# Nanobody substitutions at a helix and strand of Klebsiella BioC

An arginine in a loop between a helix and a strand marked this site on Klebsiella BioC, a biotin biosynthesis protein. Two acidic side chains of the starting nanobody formed salt bridges with it. All structures and binding effects described here were computed, not measured.

Target sequence: MVTALDLSAGMLAQAQRNDAAQHYLLGDIEALPLPDACVDLAWSNLAVQWCDDLRAAIGELYRVARPGGRVAFSTLLADSLPELNQAWQAIDDRPHANRFLSEAAVRAALRGLRATGEVHQISLPFADALSAMRSLKGIGATHLHQGRTAAPLGRGKLRELQLAWPQRQGICPLTYSLFTGVIERD

Starting nanobody: ELQLVESGGGLVQAGGSLTVSCAASGFLLNLIEMGWSRQAPGKERELVAMIDTDGNPDYADTVEGRFTISRDNAKNTLYLQMNSLKPEDTAMYYCVADLLRRKDNKTRYRSYWGQGTQVTVSG

In silico complex, binder last:
Amino acid sequence: MVTALDLSAGMLAQAQRNDAAQHYLLGDIEALPLPDACVDLAWSNLAVQWCDDLRAAIGELYRVARPGGRVAFSTLLADSLPELNQAWQAIDDRPHANRFLSEAAVRAALRGLRATGEVHQISLPFADALSAMRSLKGIGATHLHQGRTAAPLGRGKLRELQLAWPQRQGICPLTYSLFTGVIERD
Amino acid sequence: ELQLVESGGGLVQAGGSLTVSCAASGFLLNLIEMGWSRQAPGKERELVAMIDTDGNPDYADTVEGRFTISRDNAKNTLYLQMNSLKPEDTAMYYCVADLLRRKDNKTRYRSYWGQGTQVTVSG
């Protein structure tokens, strides 16, 4: 039995249409409304990075997985978005990067578990800094959906970001560092 | 392949002492931490102690002050000195090693576990 766990109703609806899992649940990953040992695979894609306590989130995924089952998860790491950080560093001293966990913090949350993990880097190309910034609004909107929105950028600051953005042949990349982990349930 | 072999388990009376050891062989580059986990019958595994490459130990509250973890880097051997043993310390003791390999812009993490050595505390 494969259970897909996601905080987004849209992503769950897409998984159901693709018949990717037998059971679909939308809920708080740090307190799943599921009994112990009820699934063969607990799968969380890009949802654990929004948790206050990664160890607790992993603990819930582990609790609901049957002995002999598995937990799979993915999360963004703290060294993501170096291009954004570099561009803003040229403009002001304020922090503009999302707060993702370090690789070391993710490893600490896996201590004592039968786990493997892998870090991948993925770079997405954008035509300009505006397009790259708009893609981040989707990520920030998940964090800020409680009535907060990203402040609009003035034309002058957007131009400064465009000039400071690391570029290759006119392409403005965004680079993500992704940790994928698999835990074997004893 | 990294291999971990525990030894030194046995039967000991409450209040006694015992040292368990773990011999590590094979590919040892990229170790970031080694340690001990235990599992008592009918219980979940409990992380007992870890030691990083700089020799900094970290202990579970249940054993702090009674157990000492150490490494002999020349022999690639990990030790757990267990003092003031209690019947509650009865468990299978597993050696654990965490590796982090960075090569060709890829990073891989993996935990390795031994087969365990039984410690039984009577009385």

Numbering is sequential along each chain, not by an antibody scheme. Binder Glu33 and Asp58 held that arginine, target Arg111, while CDR3 ran along the target strand from Ala115 to Val119. Each candidate was made from the best design so far, called the parent.

## 1. Arg102Asn + Tyr109Arg

Arg102Asn + Tyr109Arg was predicted to diminish binding sharply. In the parent's CDR3, Arg102 paired with target Glu103, and Tyr109 lay against target Arg107, Leu110 and Ala115 to Gly117. The candidate had no reliable pose. Losing the salt bridge or replacing the ring with a positive charge beside target Arg107 could have contributed.

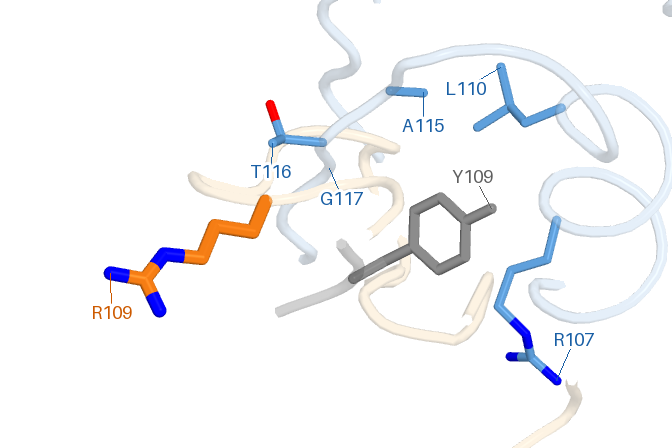
Tyr109Arg overlaid on the parent's pose near target Arg107 and Leu110, with the old side chain gray, the new one orange and target residues blue. Here and below, any dashes link polar atoms that lie close in one sampled model; the text goes by what most predictions agree on, which may be fewer bonds.

## 2. Ile32Tyr + Ser111Asn

Ile32Tyr + Ser111Asn greatly underperformed in silico. Ile32 in CDR1 had rested on target Arg107, while Ser111 in CDR3 hydrogen-bonded to the backbone of target Leu113 and Ala115. Both replacements were larger and may have crowded the interface, though no dependable pose emerged.

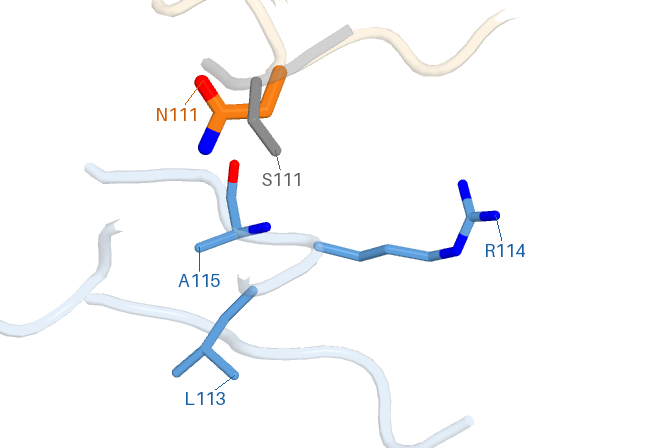
Ser111Asn overlaid on the parent's pose beside target Leu113, Arg114 and Ala115.

## 3. Arg102Leu + Arg110Pro

With Arg102Leu + Arg110Pro, the nanobody was predicted to bind far worse, and its placement was uncertain. Leucine could not keep the salt bridge to target Glu103. Proline, replacing a CDR3 residue that touched target Thr116, lacks an amide hydrogen and may have distorted the neighboring backbone pairing.

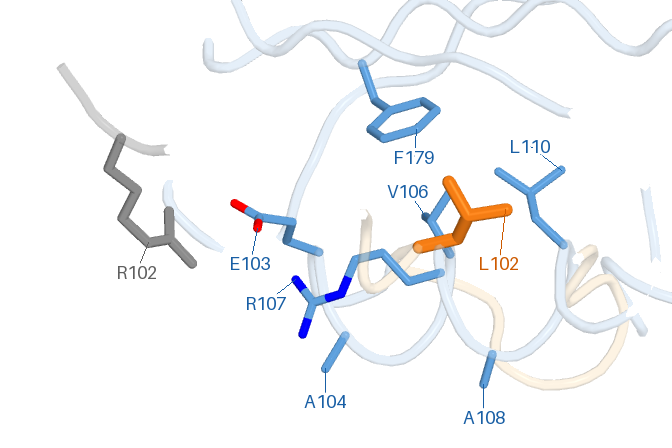
Arg102Leu overlaid on the parent's pose near target Glu103 and Arg107.

## 4. Leu31Ile + Lys106Ile + Arg108His

Leu31Ile + Lys106Ile + Arg108His was predicted to boost binding and became the parent. In CDR3, Lys106 and Arg108 had only grazed the target strand, whereas Ile106 and His108 both settled against target Glu118. Shorter, less flexible side chains may have packed better there, despite giving up positive charge near an acid. Binder position 31 made no lasting contact before or after. No substitution could be credited alone.

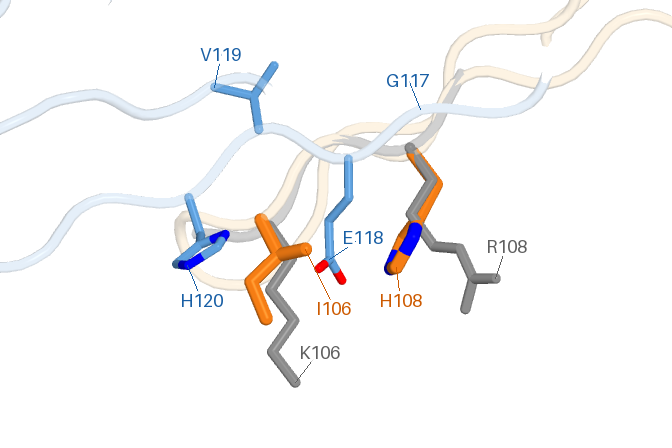
Lys106Ile + Arg108His beside target Gly117 to His120.

## 5. Asn105Gly + Thr107Arg + Arg110Lys

Asn105Gly + Thr107Arg + Arg110Lys was computed to be roughly neutral and was not kept. The binder's new Arg107 retained the backbone hydrogen bond to target Val119 and paired with target Glu103, but binder Arg102 lost its own bridge to that glutamate, suggesting an even trade. Binder Lys110 still touched target Thr116, and Gly105 gave up only faint contacts.

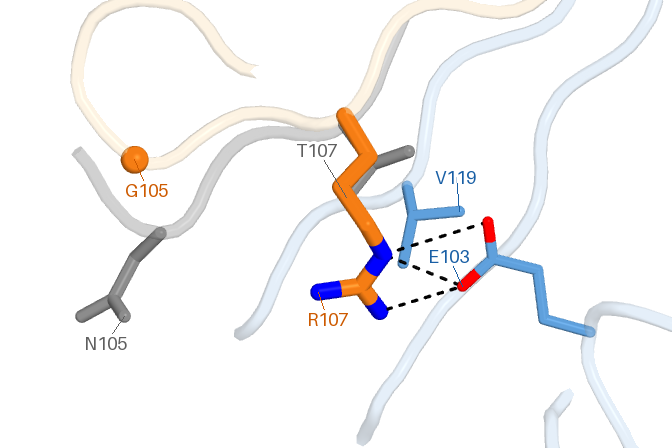
Thr107Arg + Asn105Gly with target Glu103 and Val119.

## 6. Ile32Trp + Asn105Leu

Ile32Trp + Asn105Leu was predicted to impair binding severely. Binder Asn105 had merely brushed target Val119 to Gln121, while Ile32 sat against target Arg107. Tryptophan may have been too bulky there, but there was no trustworthy pose to check.

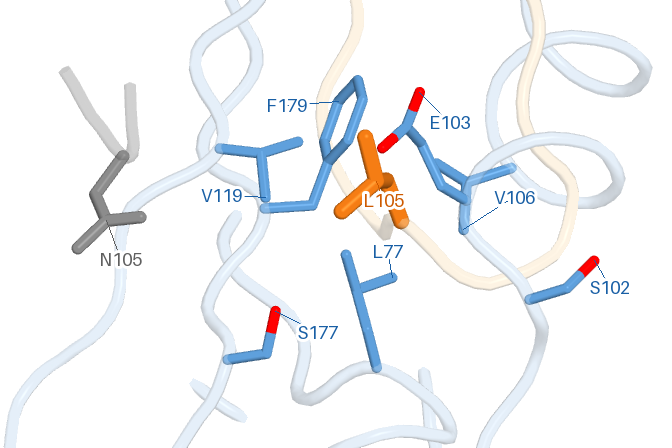
Asn105Leu overlaid on the parent's pose near target Glu103, Val106 and Val119.

## 7. Asp58Phe + Ile106Val + Arg110Gln

The Asp58Phe + Ile106Val + Arg110Gln candidate underperformed in silico. In CDR2, Phe58 exchanged a salt bridge with target Arg111 for a glancing contact. The binder's smaller Val106 no longer rested on target Glu118, while Gln110 stayed on target Thr116. A new bridge between binder Glu44 and target Arg185 apparently did not compensate.

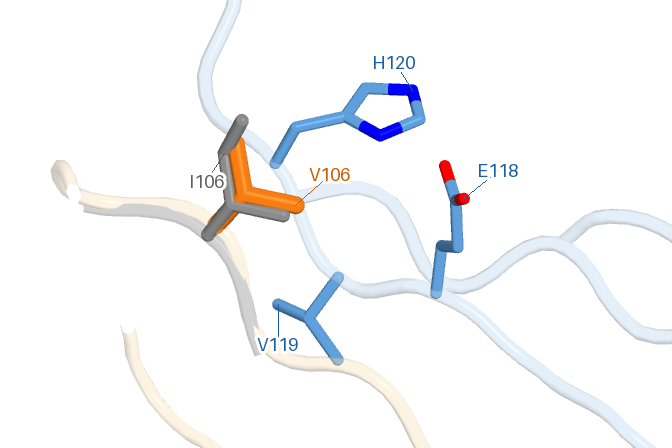
Ile106Val beside target Glu118, Val119 and His120.

## 8. His108Gly + Ser111Phe

His108Gly + Ser111Phe was computed to be strongly unfavorable, leaving the pose unresolved. Glycine removed the side chain that lay on target Glu118. Phenylalanine put a large ring where serine's hydroxyl had bonded to the target backbone, probably a poor fit.

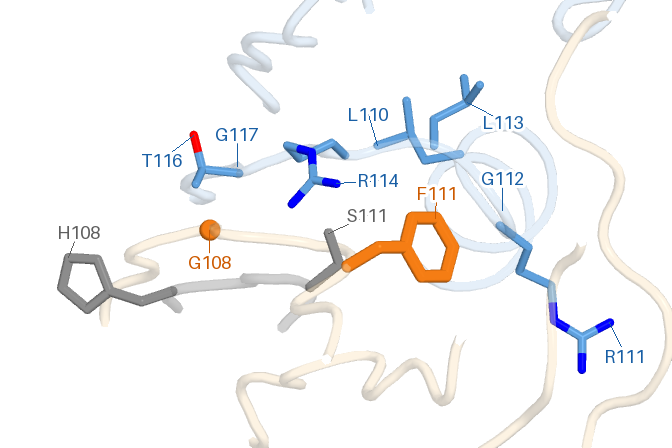
Ser111Phe + His108Gly overlaid on the parent's pose near target Leu113, Arg114 and Gly117.

## 9. Arg102Tyr + Thr107Tyr + Ser111Asp

Predicted binding diminished steeply with Arg102Tyr + Thr107Tyr + Ser111Asp. The substitutions removed the charge facing target Glu103 and added bulk beside target Val119. Charged aspartate also cannot donate hydrogen bonds as serine's hydroxyl can. Without a credible pose, any of these could have mattered.

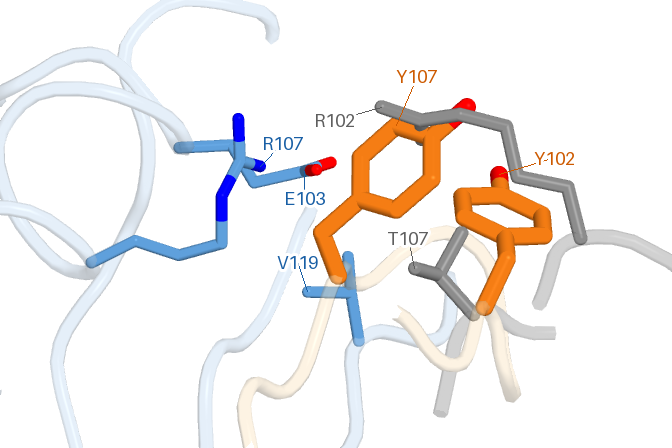
Thr107Tyr + Arg102Tyr overlaid on the parent's pose near target Glu103, Arg107 and Val119.

## 10. Thr107Glu + Tyr109Thr

Thr107Glu + Tyr109Thr was predicted to bind much worse and could not be placed reliably. Threonine was probably too short to span the target's helix and strand as tyrosine had. The glutamate, at a position that had touched target Val119, may have been repelled by target Glu103.

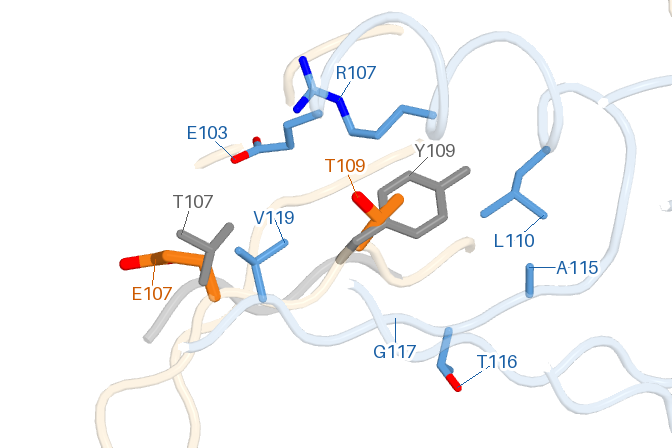
Tyr109Thr + Thr107Glu overlaid on the parent's pose near target Glu103, Leu110 and Val119.

## 11. Thr107Ile + Tyr109Ser + Ser111Phe

In silico, Thr107Ile + Tyr109Ser + Ser111Phe underperformed by a wide margin. Isoleucine preserved threonine's branched shape, but the binder lost both the ring against target Leu110 and the hydroxyl bonded to target Leu113 and Ala115. Those losses may explain why no clear pose formed.

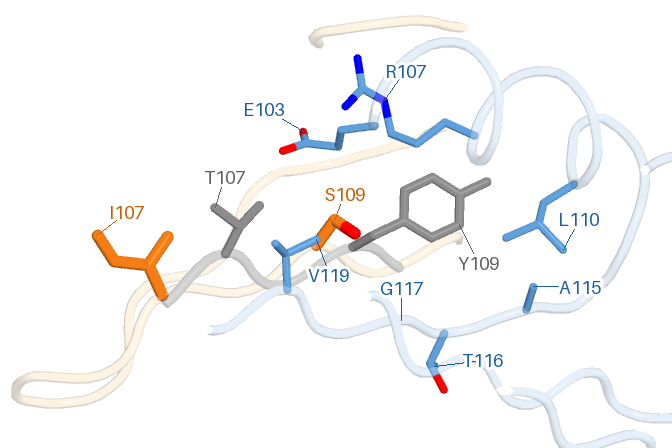
Tyr109Ser + Thr107Ile overlaid on the parent's pose near target Arg107, Leu110 and Val119.

## 12. Arg102Lys + Lys103Tyr + His108Tyr

Arg102Lys + Lys103Tyr + His108Tyr was computed to be highly unfavorable, with no convincing pose. Lysine kept the charge that had faced target Glu103, binder Lys103 had lacked a stable contact, and tyrosine still offered a ring to target Glu118. The contacts did not explain so large a drop.

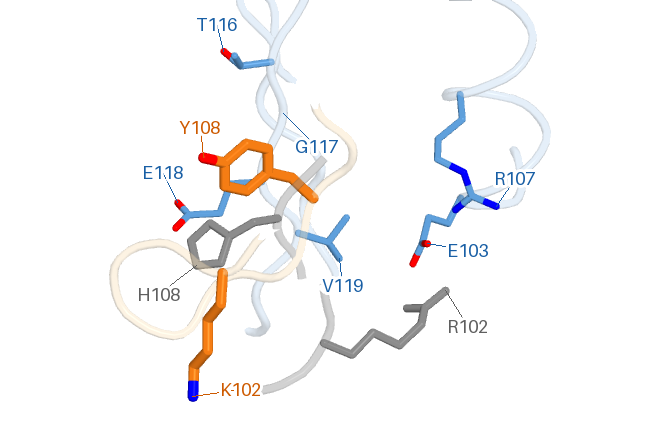
Arg102Lys + His108Tyr overlaid on the parent's pose near target Glu103 and Glu118.

## 13. Ile32Asp + Ser111Met

Ile32Asp + Ser111Met was predicted to impair binding greatly, and its placement was doubtful. Aspartate might have attracted target Arg107, but it sacrificed isoleucine's nonpolar contact with that residue. Methionine added length and could not replace serine's side-chain hydrogen bonds.

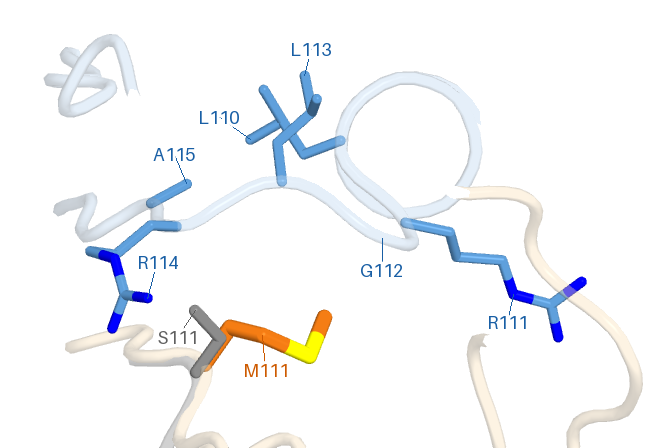
Ser111Met beside target Leu110 to Ala115.

## 14. Ile32Leu + Leu100Tyr

The nanobody carrying Ile32Leu + Leu100Tyr was predicted to bind worse. Both original residues had leaned on target Arg107. Binder Leu32 still did, but Tyr100 found no stable contact. Binder Arg102 also lost its bridge to target Glu103, and Thr107 its packing against target Val119, suggesting that CDR3 had shifted.

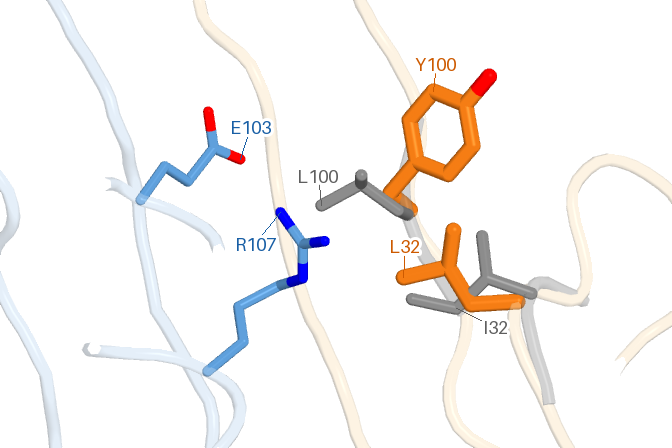
Ile32Leu + Leu100Tyr with target Glu103 and Arg107.

## 15. Leu100Ile + Tyr109Ile + Arg110Tyr

Leu100Ile + Tyr109Ile + Arg110Tyr heavily underperformed in silico and gave no dependable pose. In the parent, Leu100 had touched target Arg107, Arg110 had touched target Thr116, and Tyr109 had reached both. Hydrophobicity alone may not have replaced that flat ring, although the other substitutions could also have been responsible.

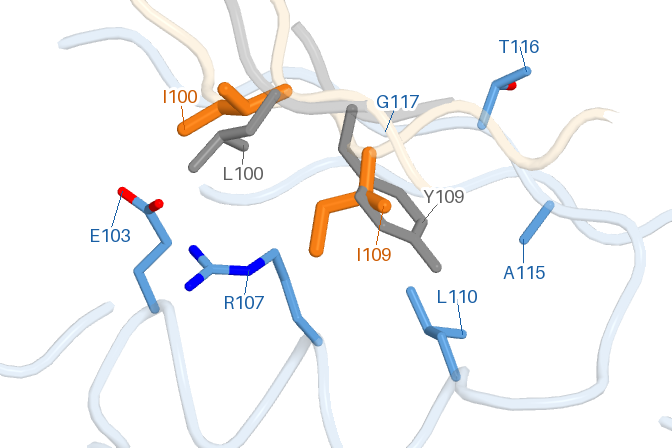
Tyr109Ile + Leu100Ile overlaid on the parent's pose near target Arg107, Leu110 and Thr116.

## 16. Leu29Ser + Asn105Gly

Leu29Ser + Asn105Gly was predicted to improve binding and became the parent. Position 29 in CDR1 had no persistent target contact in either form, and binder Gly105 only skimmed target Val119, so contacts did not explain the gain. Glycine may have eased a CDR3 turn, but it had also appeared in the neutral candidate 5 and was not tested alone.

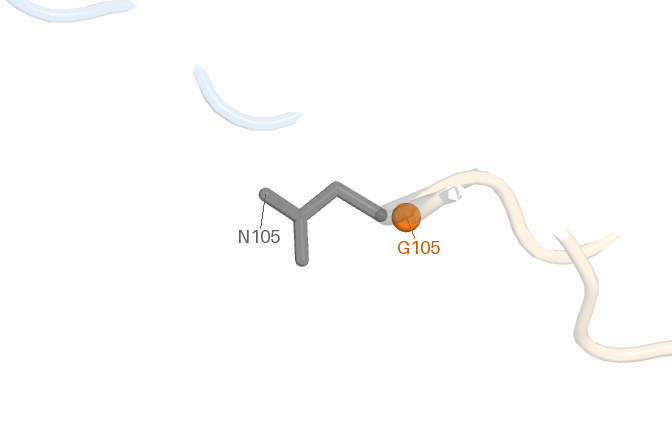
Asn105Gly, with no target residue near enough to be drawn.

## 17. Glu33Asp + His108Ile + Tyr109Gln

Glu33Asp + His108Ile + Tyr109Gln was predicted to diminish binding drastically. It shortened an acid paired with target Arg111 and removed the rings lying against target Glu118 and Leu110. The pose was uncertain, and these effects could not be separated.

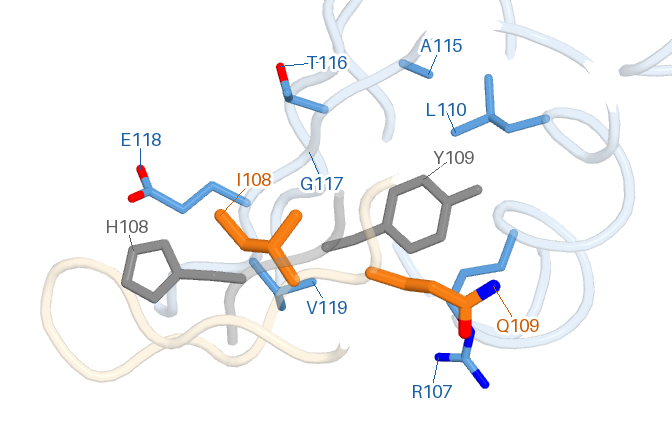
Tyr109Gln + His108Ile overlaid on the parent's pose near target Arg107, Leu110 and Glu118.

## The resulting design

Candidate 16 was the best overall, carrying Leu29Ser + Leu31Ile + Asn105Gly + Lys106Ile + Arg108His. It was predicted to bind far better than the starting nanobody, with moderate confidence in the modelled interface.

Final sequence: ELQLVESGGGLVQAGGSLTVSCAASGFLSNIIEMGWSRQAPGKERELVAMIDTDGNPDYADTVEGRFTISRDNAKNTLYLQMNSLKPEDTAMYYCVADLLRRKDGITHYRSYWGQGTQVTVSG

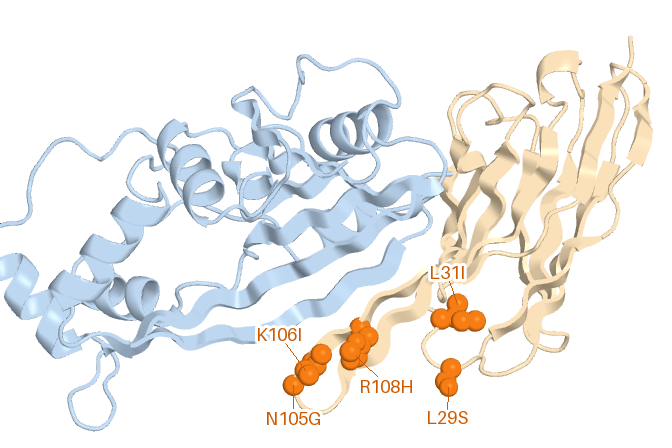
The final complex, with the target pale blue, the binder pale orange and the substituted side chains as orange spheres.

## What the predictions favored

The predictions favored a CDR3 whose backbone paired with the target strand through binder positions 107, 109 and 111. Aromatic Tyr109 spanned helix and strand, and small, polar Ser111 bonded to the target backbone. Every candidate replacing either was predicted to bind far worse, although always alongside other substitutions.

Around this core, the preferred binder kept acidic Glu33 and Asp58 at target Arg111, aliphatic Ile32 and Leu100 on target Arg107, and an arginine reaching target Glu103. Binder Ile106 and His108 added packing against target Glu118. The predictions argued against losing the ring at binder position 109, enlarging 111, or placing aromatics at 32, 58 or 100. The computed gains came from changing residues that had little or no target contact while leaving the core intact.